# Side-chain swaps in a minibinder against a DMP19 C-terminal domain-containing protein

The target is the DNA mimic protein DMP19 C-terminal domain-containing protein from Betaproteobacteria.

Target sequence: MPCKGGFRGRIEEGKKRREREREHENSAERKYWLALIDRIYKTPEGIGGLSHAEKTYYAVSCLMGEVYNGGFEQYFSNSSGELYGLALDGLFEFGAEKTAGLLAQAKEVLFGDLPVPTDQSGRQKLMPTLGNDSHPAWGKLDVLDKAFYADTDQLTEKCAVYAAHHKLYKDS

Starting binder: MERLTERQLRRKVQREQERIGRDFEGDSPEELREAIEEMFEELLETYMPDLSDEEIEARVAQYRERNRLFIDDLFVKIEARRR

Modelled complex:
Amino acid sequence: MPCKGGFRGRIEEGKKRREREREHENSAERKYWLALIDRIYKTPEGIGGLSHAEKTYYAVSCLMGEVYNGGFEQYFSNSSGELYGLALDGLFEFGAEKTAGLLAQAKEVLFGDLPVPTDQSGRQKLMPTLGNDSHPAWGKLDVLDKAFYADTDQLTEKCAVYAAHHKLYKDS
Amino acid sequence: MERLTERQLRRKVQREQERIGRDFEGDSPEELREAIEEMFEELLETYMPDLSDEEIEARVAQYRERNRLFIDDLFVKIEARRR
Repeated sequence: MPCKGGFRGRIEEGKKRREREREHENSAERKYWLALIDRIYKTPEGIGGLSHAEKTYYAVSCLMGEVYNGGFEQYFSNSSGELYGLALDGLFEFGAEKTAGLLAQAKEVLFGDLPVPTDQSGRQKLMPTLGNDSHPAWGKLDVLDKAFYADTDQLTEKCAVYAAHHKLYKDS
Repeated sequence: MERLTERQLRRKVQREQERIGRDFEGDSPEELREAIEEMFEELLETYMPDLSDEEIEARVAQYRERNRLFIDDLFVKIEARRR
């Protein structure tokens, strides 16, 4: 085990990872994200109280949170799936067109030509993979999830660029 | 010993995240994050027996990094329900 005087790649990598984690926890971006969620869930206006840029940032951030946590199936199964239209438009607005394609393909896998229901229960009733881990659509979703995780559009960076352009928070 | 596929693990993680959210009595998103990460680590130890300790640590670190937005959102939803 690396321990003294000399750096080992594993120990030094671990220290840098922990340092980045602490920096994010105190970042202006995280403070903004928490405040934005707080406004949506704790005020009567909800999403209606947000500017267009704020709605776009929120919708794309929810997409990222859900897909990274549990894939496109989770995104459409949870309440954030209500935001599909805003998320898709937001991805195009960010210039994340490959990612927008992944989202649109996941919608086609789960709903075909049908519109995405606005209510969570309606989406869950139409989704062929819920309660059926053997359904063939799972293989298609797995490919799309992995492509999303690879982040070839650099969506995380594009989301930060969008926030800076619209001055959503002050980067310190 | 019950081994899960990655898909089965994902569903079990989702269900445990929901259970933790329903039962959570803490006051900060950091407390929620710690509870969920501990659950995730326990599921890996229990249901993914071929993973080394180092592989488990890497999976937990990746989970932590990727799920910051999700956990912050979940915490605020939990707080909103308490009102």

All structures and binding outcomes described here are computed, and none has been measured.

## 1. L69R

The binder's Leu69, in helix 3, rests against target Trp33, Ser61 and Met64. With arginine there, predicted binding is essentially unchanged, and the starting design remains the current lead. Arg69 loses Met64 but gains a salt bridge to target Glu29 and hydrogen bonds to Tyr57 and Ser61, apparently an even trade.

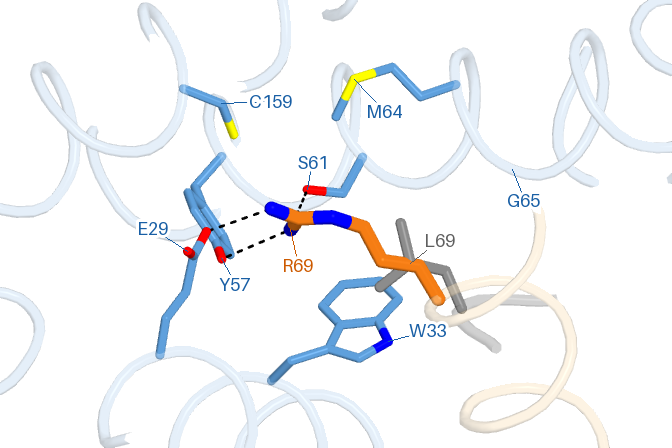
L69R is shown with the old side chain in gray, the new in orange, and target residues including Glu29, Trp33 and Ser61 in blue. In every panel, a dashed line is a polar contact in that particular model; the description keeps to bonds found in a majority of the models.

## 2. Q14R + L69Y + K77E

Binder Gln14, in helix 1, hydrogen-bonds to target Gln74, while Leu69 lies against Trp33, Ser61 and Met64, and Lys77 against Tyr41. This design ranks worse. Arg14 reaches target Asn78 and Glu77 keeps Tyr41, but Tyr69 leaves the leucine's site for His24, Glu25 and Arg30, a possible source of the loss.

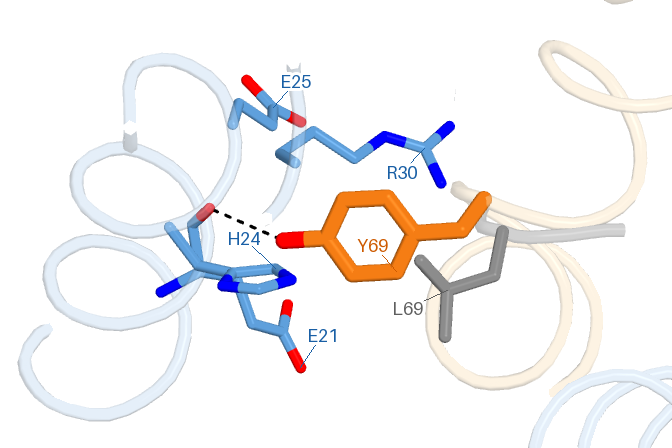
L69Y appears beside target Glu21, His24, Glu25 and Arg30, with the old binder overlaid on the new pose.

## 3. R64N + R66Q + D72R

In binder helix 3, Arg64 pairs with target Glu21, Arg66 leans on Tyr68 and Tyr149, and Asp72 pairs with Arg30 beside Trp33 and Leu34. Predicted binding is weaker. The binder moves, Asn64 and Gln66 disengage, and Arg72 retains only Leu34. A positive charge probably suits the neighborhood of target Arg30 poorly, though the swaps cannot be separated.

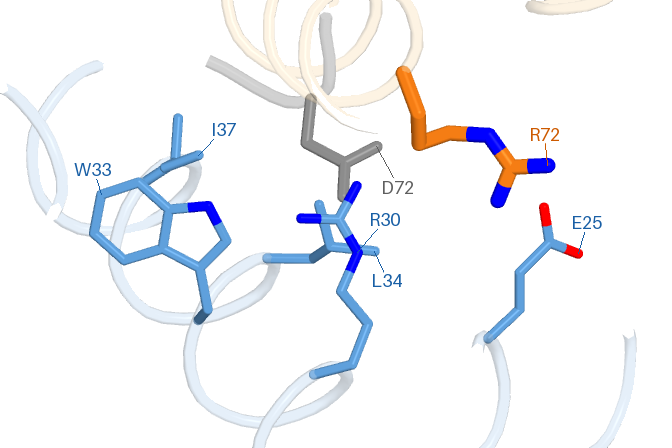
D72R is drawn with target Arg30, Trp33 and Leu34.

## 4. Q14H

Binder Gln14 offers a hydrogen bond to target Gln74. The histidine variant is a better predicted binder and becomes the current lead. His14 lies against Gln74 and hydrogen-bonds to Asn78, so its flat, polar ring plausibly supplies packing and bonding together.

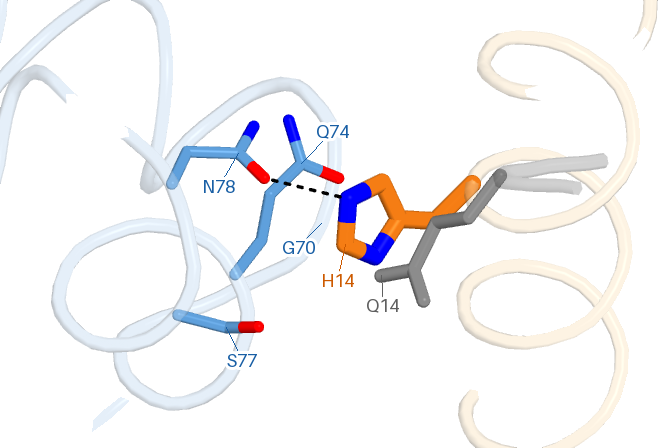
Q14H is shown near target Gln74 and Asn78.

## 5. R10F + Y63L + E79Q

Binder Arg10 forms salt bridges with target Asp142 and Asp145 and touches Gly70 and Tyr149. Binder Tyr63 hydrogen-bonds to Asn69, and Glu79 pairs with Lys42. The design is predicted to bind far worse. Phe10 keeps only Gly70, Leu63 grazes Asn69, and Gln79 lets go. Losing polar contacts across the interface at once may explain the drop.

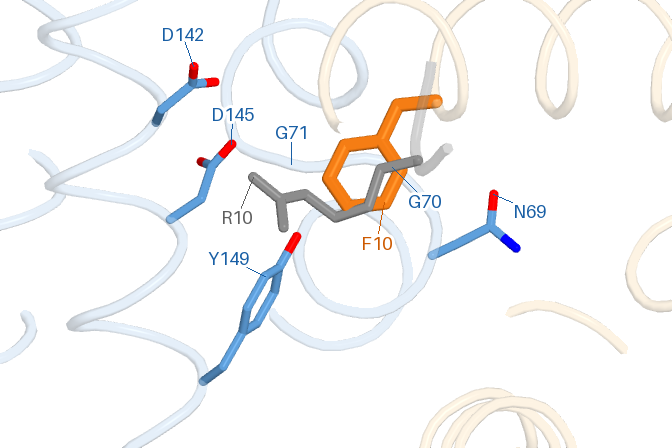
R10F is drawn with target Gly70, Asp142, Asp145 and Tyr149.

## 6. E54D

Glu54, in binder helix 3, touches target Lys4. Shortening it leaves the ranking about level, and the current lead stands. Asp54 has no lasting partner, suggesting that this contact matters little.

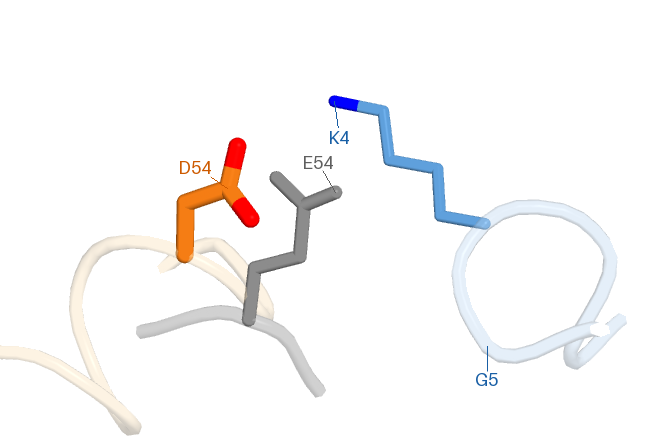
E54D appears near target Lys4 and Gly5.

## 7. R10A + E65R + R68E + R83M

Binder Arg10 engages target Asp142, Asp145, Gly70 and Tyr149, and Arg68 bonds to His24. Binder Glu65 has no stable partner, while the terminal Arg83 brushes Tyr41 and Lys42. Predicted binding is stronger, making this the current lead.

The binder settles differently. Ala10 and Arg65 make no lasting contact, but binder Arg7 takes over both aspartates. Glu68 keeps His24 and pairs with target Arg30, despite nearby Glu25, and Met83 rests on Lys42. Better charge matching is a likely contributor, although this design isolates no swap.

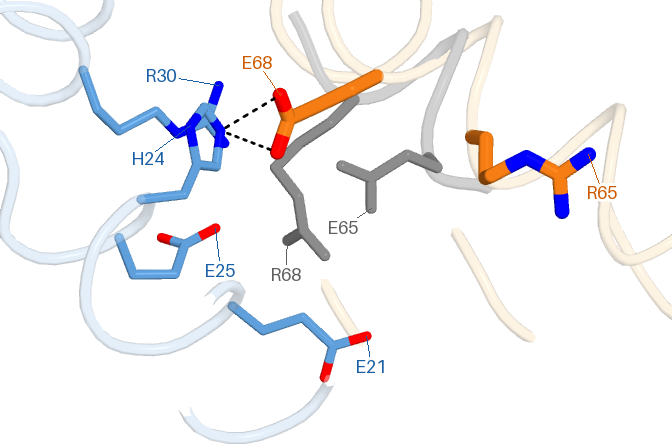
R68E and E65R are shown with target Glu21, His24, Glu25 and Arg30.

## 8. D73Q

Binder Asp73, in helix 3, touches and hydrogen-bonds to target Tyr41. Glutamine makes little difference to predicted binding and is not retained. It adds Trp33, Ile37 and a hydrogen bond to Tyr58, so extra contacts alone evidently need not help.

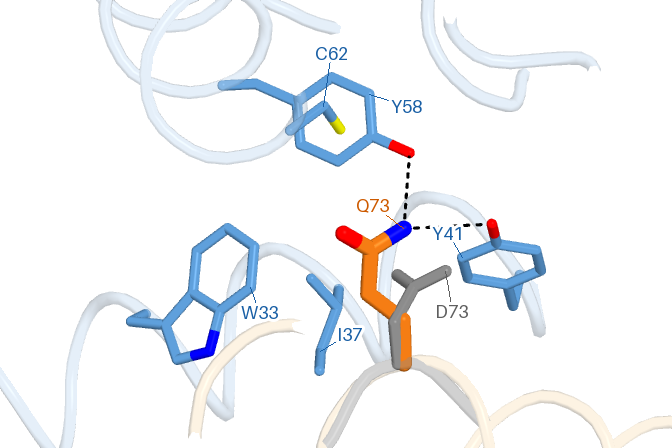
D73Q is drawn among target Trp33, Ile37, Tyr41 and Tyr58.

## 9. R66G

Binder Arg66 lies against target Tyr68 and Tyr149 and bonds to the latter's backbone. This swap is predicted to diminish binding. Gly66 only skims the surface, probably forfeiting favorable packing on the aromatic rings, and glycine may also loosen helix 3.

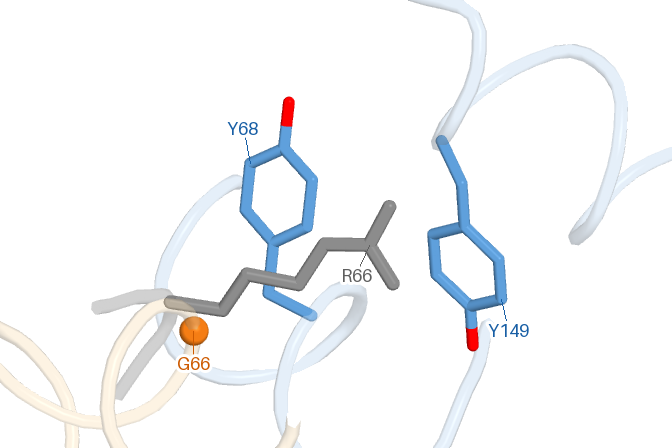
R66G is shown beside target Tyr68 and Tyr149.

## 10. L4F + E41R + R66G

Binder Leu4, in a loop, and Glu41, in helix 2, have no regular target partners, while Arg66 contacts Tyr68 and Tyr149. The result is a much poorer predicted binder. The binder repositions, Gly66 again makes only glancing contact, and Phe4 and Arg41 find no partner. The contacts do not explain why the loss exceeds that of R66G alone.

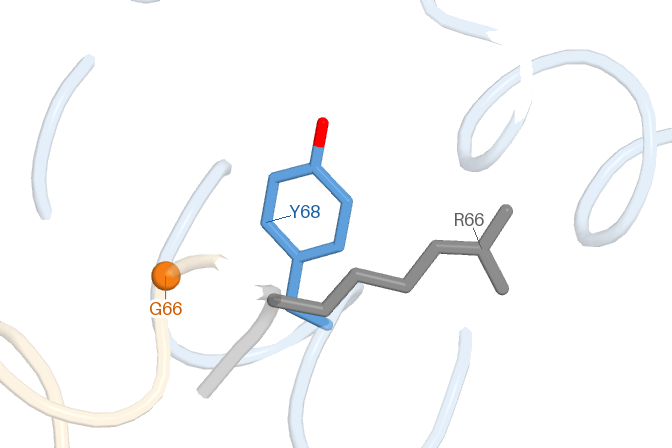
R66G appears near target Tyr68, with the old binder superposed on the new pose.

## 11. F70T

Binder Phe70, in helix 3, covers target Gly65 and Asn69. With threonine, the design ranks worse. Thr70 still touches Asn69 and hydrogen-bonds to the Gly65 backbone, but a broad ring probably covers the surface exposed by glycine better.

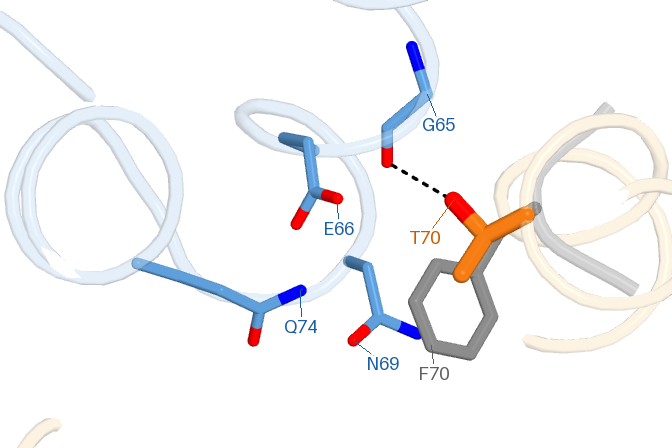
F70T is drawn with target Gly65, Glu66 and Asn69.

## 12. L69W + F70Q + E79Q + M83W

Binder Leu69 contacts target Trp33, Ser61 and Met64, Phe70 covers Gly65 and Asn69, and Glu79 and Met83 meet Lys42. This combination is predicted to bind worse. Gln70 keeps its neighbors, but Trp69 trades Ser61 and Met64 for Glu29 and Arg30, and Gln79 and Trp83 largely release Lys42. The binder also moves, breaking its Arg7 salt bridges. As with tyrosine, a bulky ring at 69 may not fit the leucine's site.

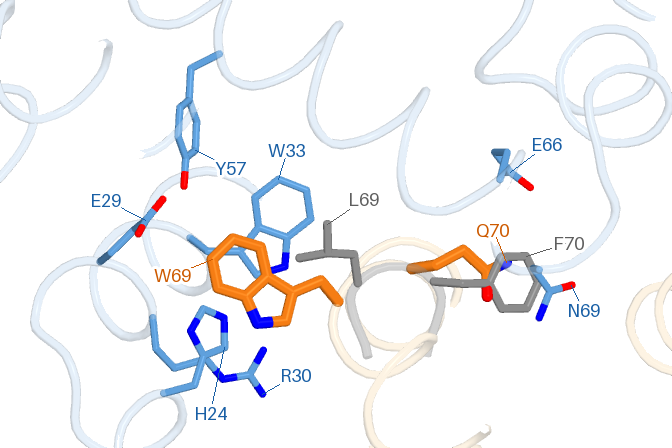
L69W and F70Q are shown with target Glu29, Arg30, Trp33 and Asn69.

## 13. R7Q + H14E + R66G + D73S

In helix 1, binder Arg7 pairs with target Glu73, Asp142 and Asp145 beside Trp138, and His14 bonds to Gln74 and Asn78. In helix 3, Arg66 meets Tyr68 and Tyr149, and Asp73 meets Tyr41. Predicted binding is far weaker. In an altered pose, Gln7 keeps Trp138 and a hydrogen bond to Asp145, Glu14 detaches, and Gly66 and Ser73 hardly reach the target. Neutralizing position 7 beside an acidic cluster probably compounds the cost of R66G.

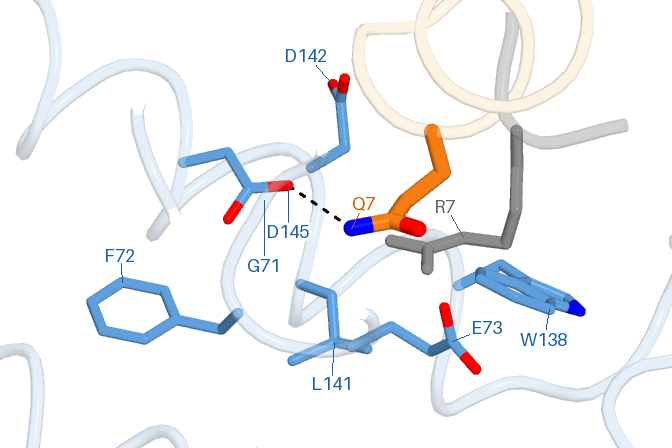
R7Q is drawn with target Glu73, Trp138, Asp142 and Asp145.

## 14. K77R

Binder Lys77, in helix 3, rests on target Tyr41. The arginine variant ranks about equally and is not carried forward. Arg77 makes the same contact, suggesting that either long side chain serves.

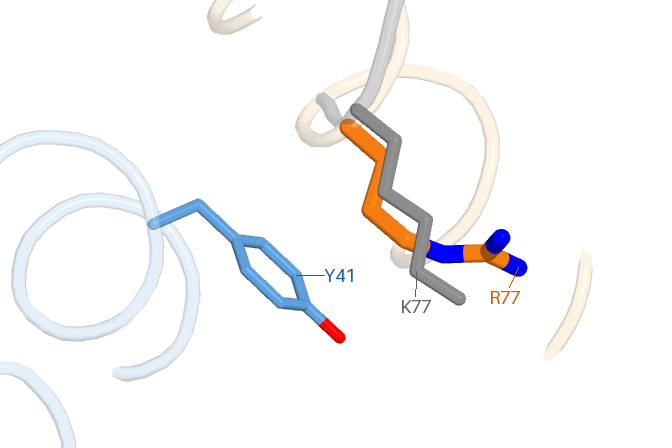
K77R appears beside target Tyr41.

## 15. E68R

Binder Glu68 bonds to target His24 and pairs with Arg30, close to Glu25. Restoring arginine yields a poorer predicted binder. Arg68 keeps only packing against His24, which supports the inference that the charge pair with Arg30 contributes to design 7's gain.

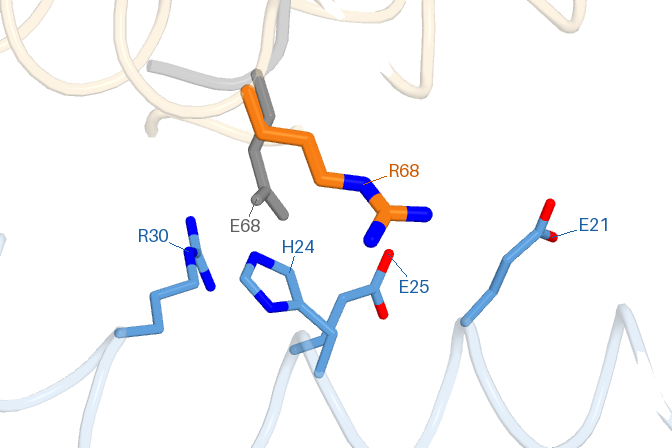
E68R is shown with target His24, Glu25 and Arg30.

## 16. R11L + Q17P + V76P

In helix 1, binder Arg11 pairs with target Glu73 and Asp133 and touches Leu130, while Gln17 bonds to Asn69. In helix 3, Val76 contacts Ile37, Asp38 and Tyr41. The design ranks far worse. Leu11 disengages, Pro17 scarcely reaches Asn69, and Pro76 keeps Ile37 and Tyr41. Both the lost salt bridges and prolines within helices are plausible causes.

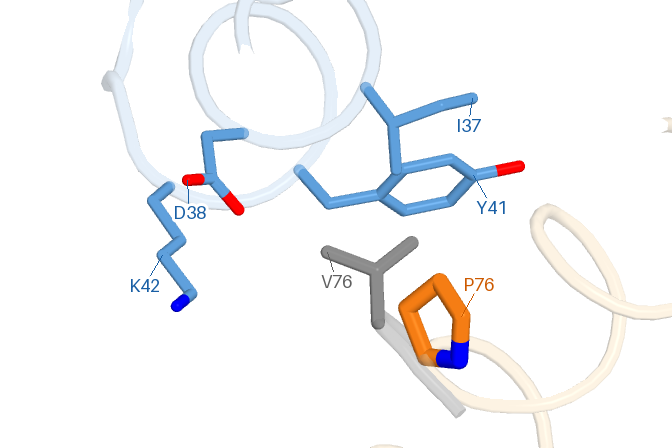
V76P is drawn with target Ile37, Asp38 and Tyr41.

## 17. Y63H + N67S + D73V

In helix 3, binder Tyr63 now only brushes target Asn69, Asn67 bonds to that residue's side chain and backbone, and Asp73 bonds to Tyr41. Together the swaps are predicted to boost binding, and the design becomes the current lead. His63 stays marginal, Ser67 keeps a hydrogen bond to Asn69, and Val73 nestles against Trp33 and Tyr41. A compact nonpolar group may suit these rings better than aspartate or glutamine, but valine is not tested alone.

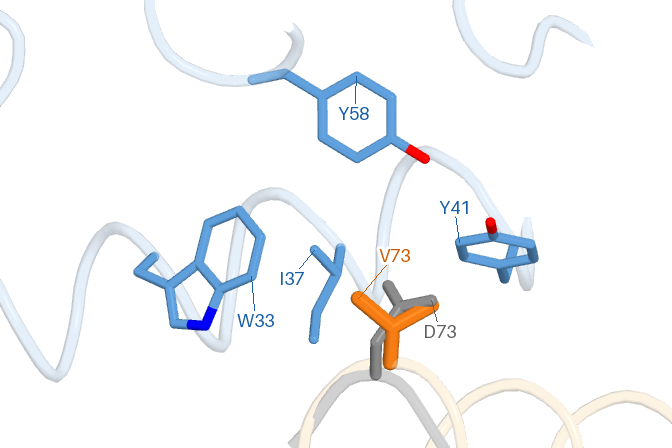
D73V is shown among target Trp33, Ile37 and Tyr41.

## 18. D72A

Binder Asp72 pairs with target Arg30, hydrogen-bonds to Trp33 and touches Leu34. With alanine, predicted binding is much weaker. Ala72 merely grazes Trp33, and packing by binder Glu68, Leu69 and Val76 thins. The carboxylate therefore appears to anchor this stretch of helix 3.

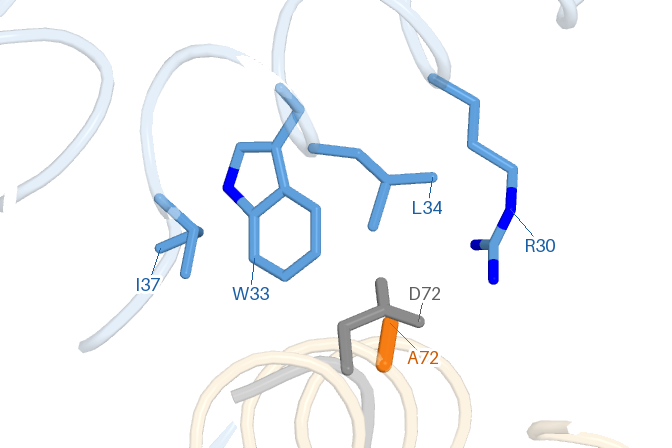
D72A is drawn with target Arg30, Trp33 and Leu34.

## What the predictions favor

Design 17 is the best overall, ranking far better than the start, with a confidently predicted interface. It carries R10A + Q14H + Y63H + E65R + N67S + R68E + D73V + R83M.

Final binder: MERLTERQLARKVHREQERIGRDFEGDSPEELREAIEEMFEELLETYMPDLSDEEIEARVAQHRRRSELFIDVLFVKIEARRM

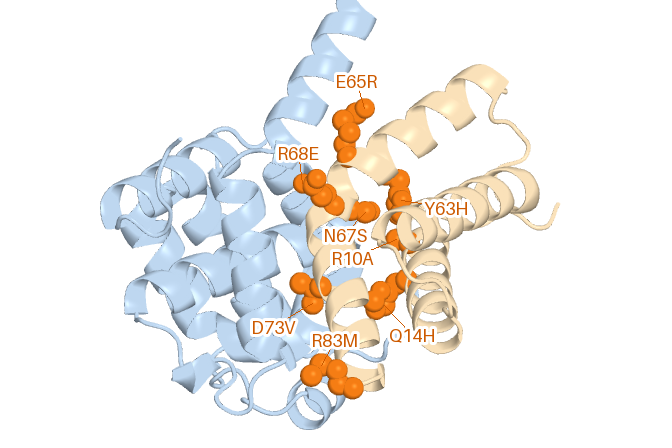
The final complex shows the target in pale blue and the binder in pale orange, with side chains that differ from the start as orange spheres.

On binder helix 3, the predictions favor acidic side chains at 68 and especially 72, facing target Arg30. They also favor arginine at 66 against target Tyr68 and Tyr149, and phenylalanine at 70 over Gly65. Leucine fits at 69, where arginine is tolerated. The best design covers the target's Trp33, Ile37 and Tyr41 patch with valines at 73 and 76, and meets Lys42 with Glu79 and Met83, though these choices are not tested singly.

On helix 1, the predictions favor histidine at 14 beside target Gln74 and Asn78. Arginines at 7 and 11 appear to suit the target's Glu73, Asp133, Asp142 and Asp145, and position 10 can be small when Arg7 serves that cluster.

The predictions disfavor removing the charge at binder position 72, reversing it at 68, or shrinking 66 or 70. Combined swaps also argue, less directly, against bulky aromatics at 69, uncharged residues at 7 and 11, and prolines in the contacting helices.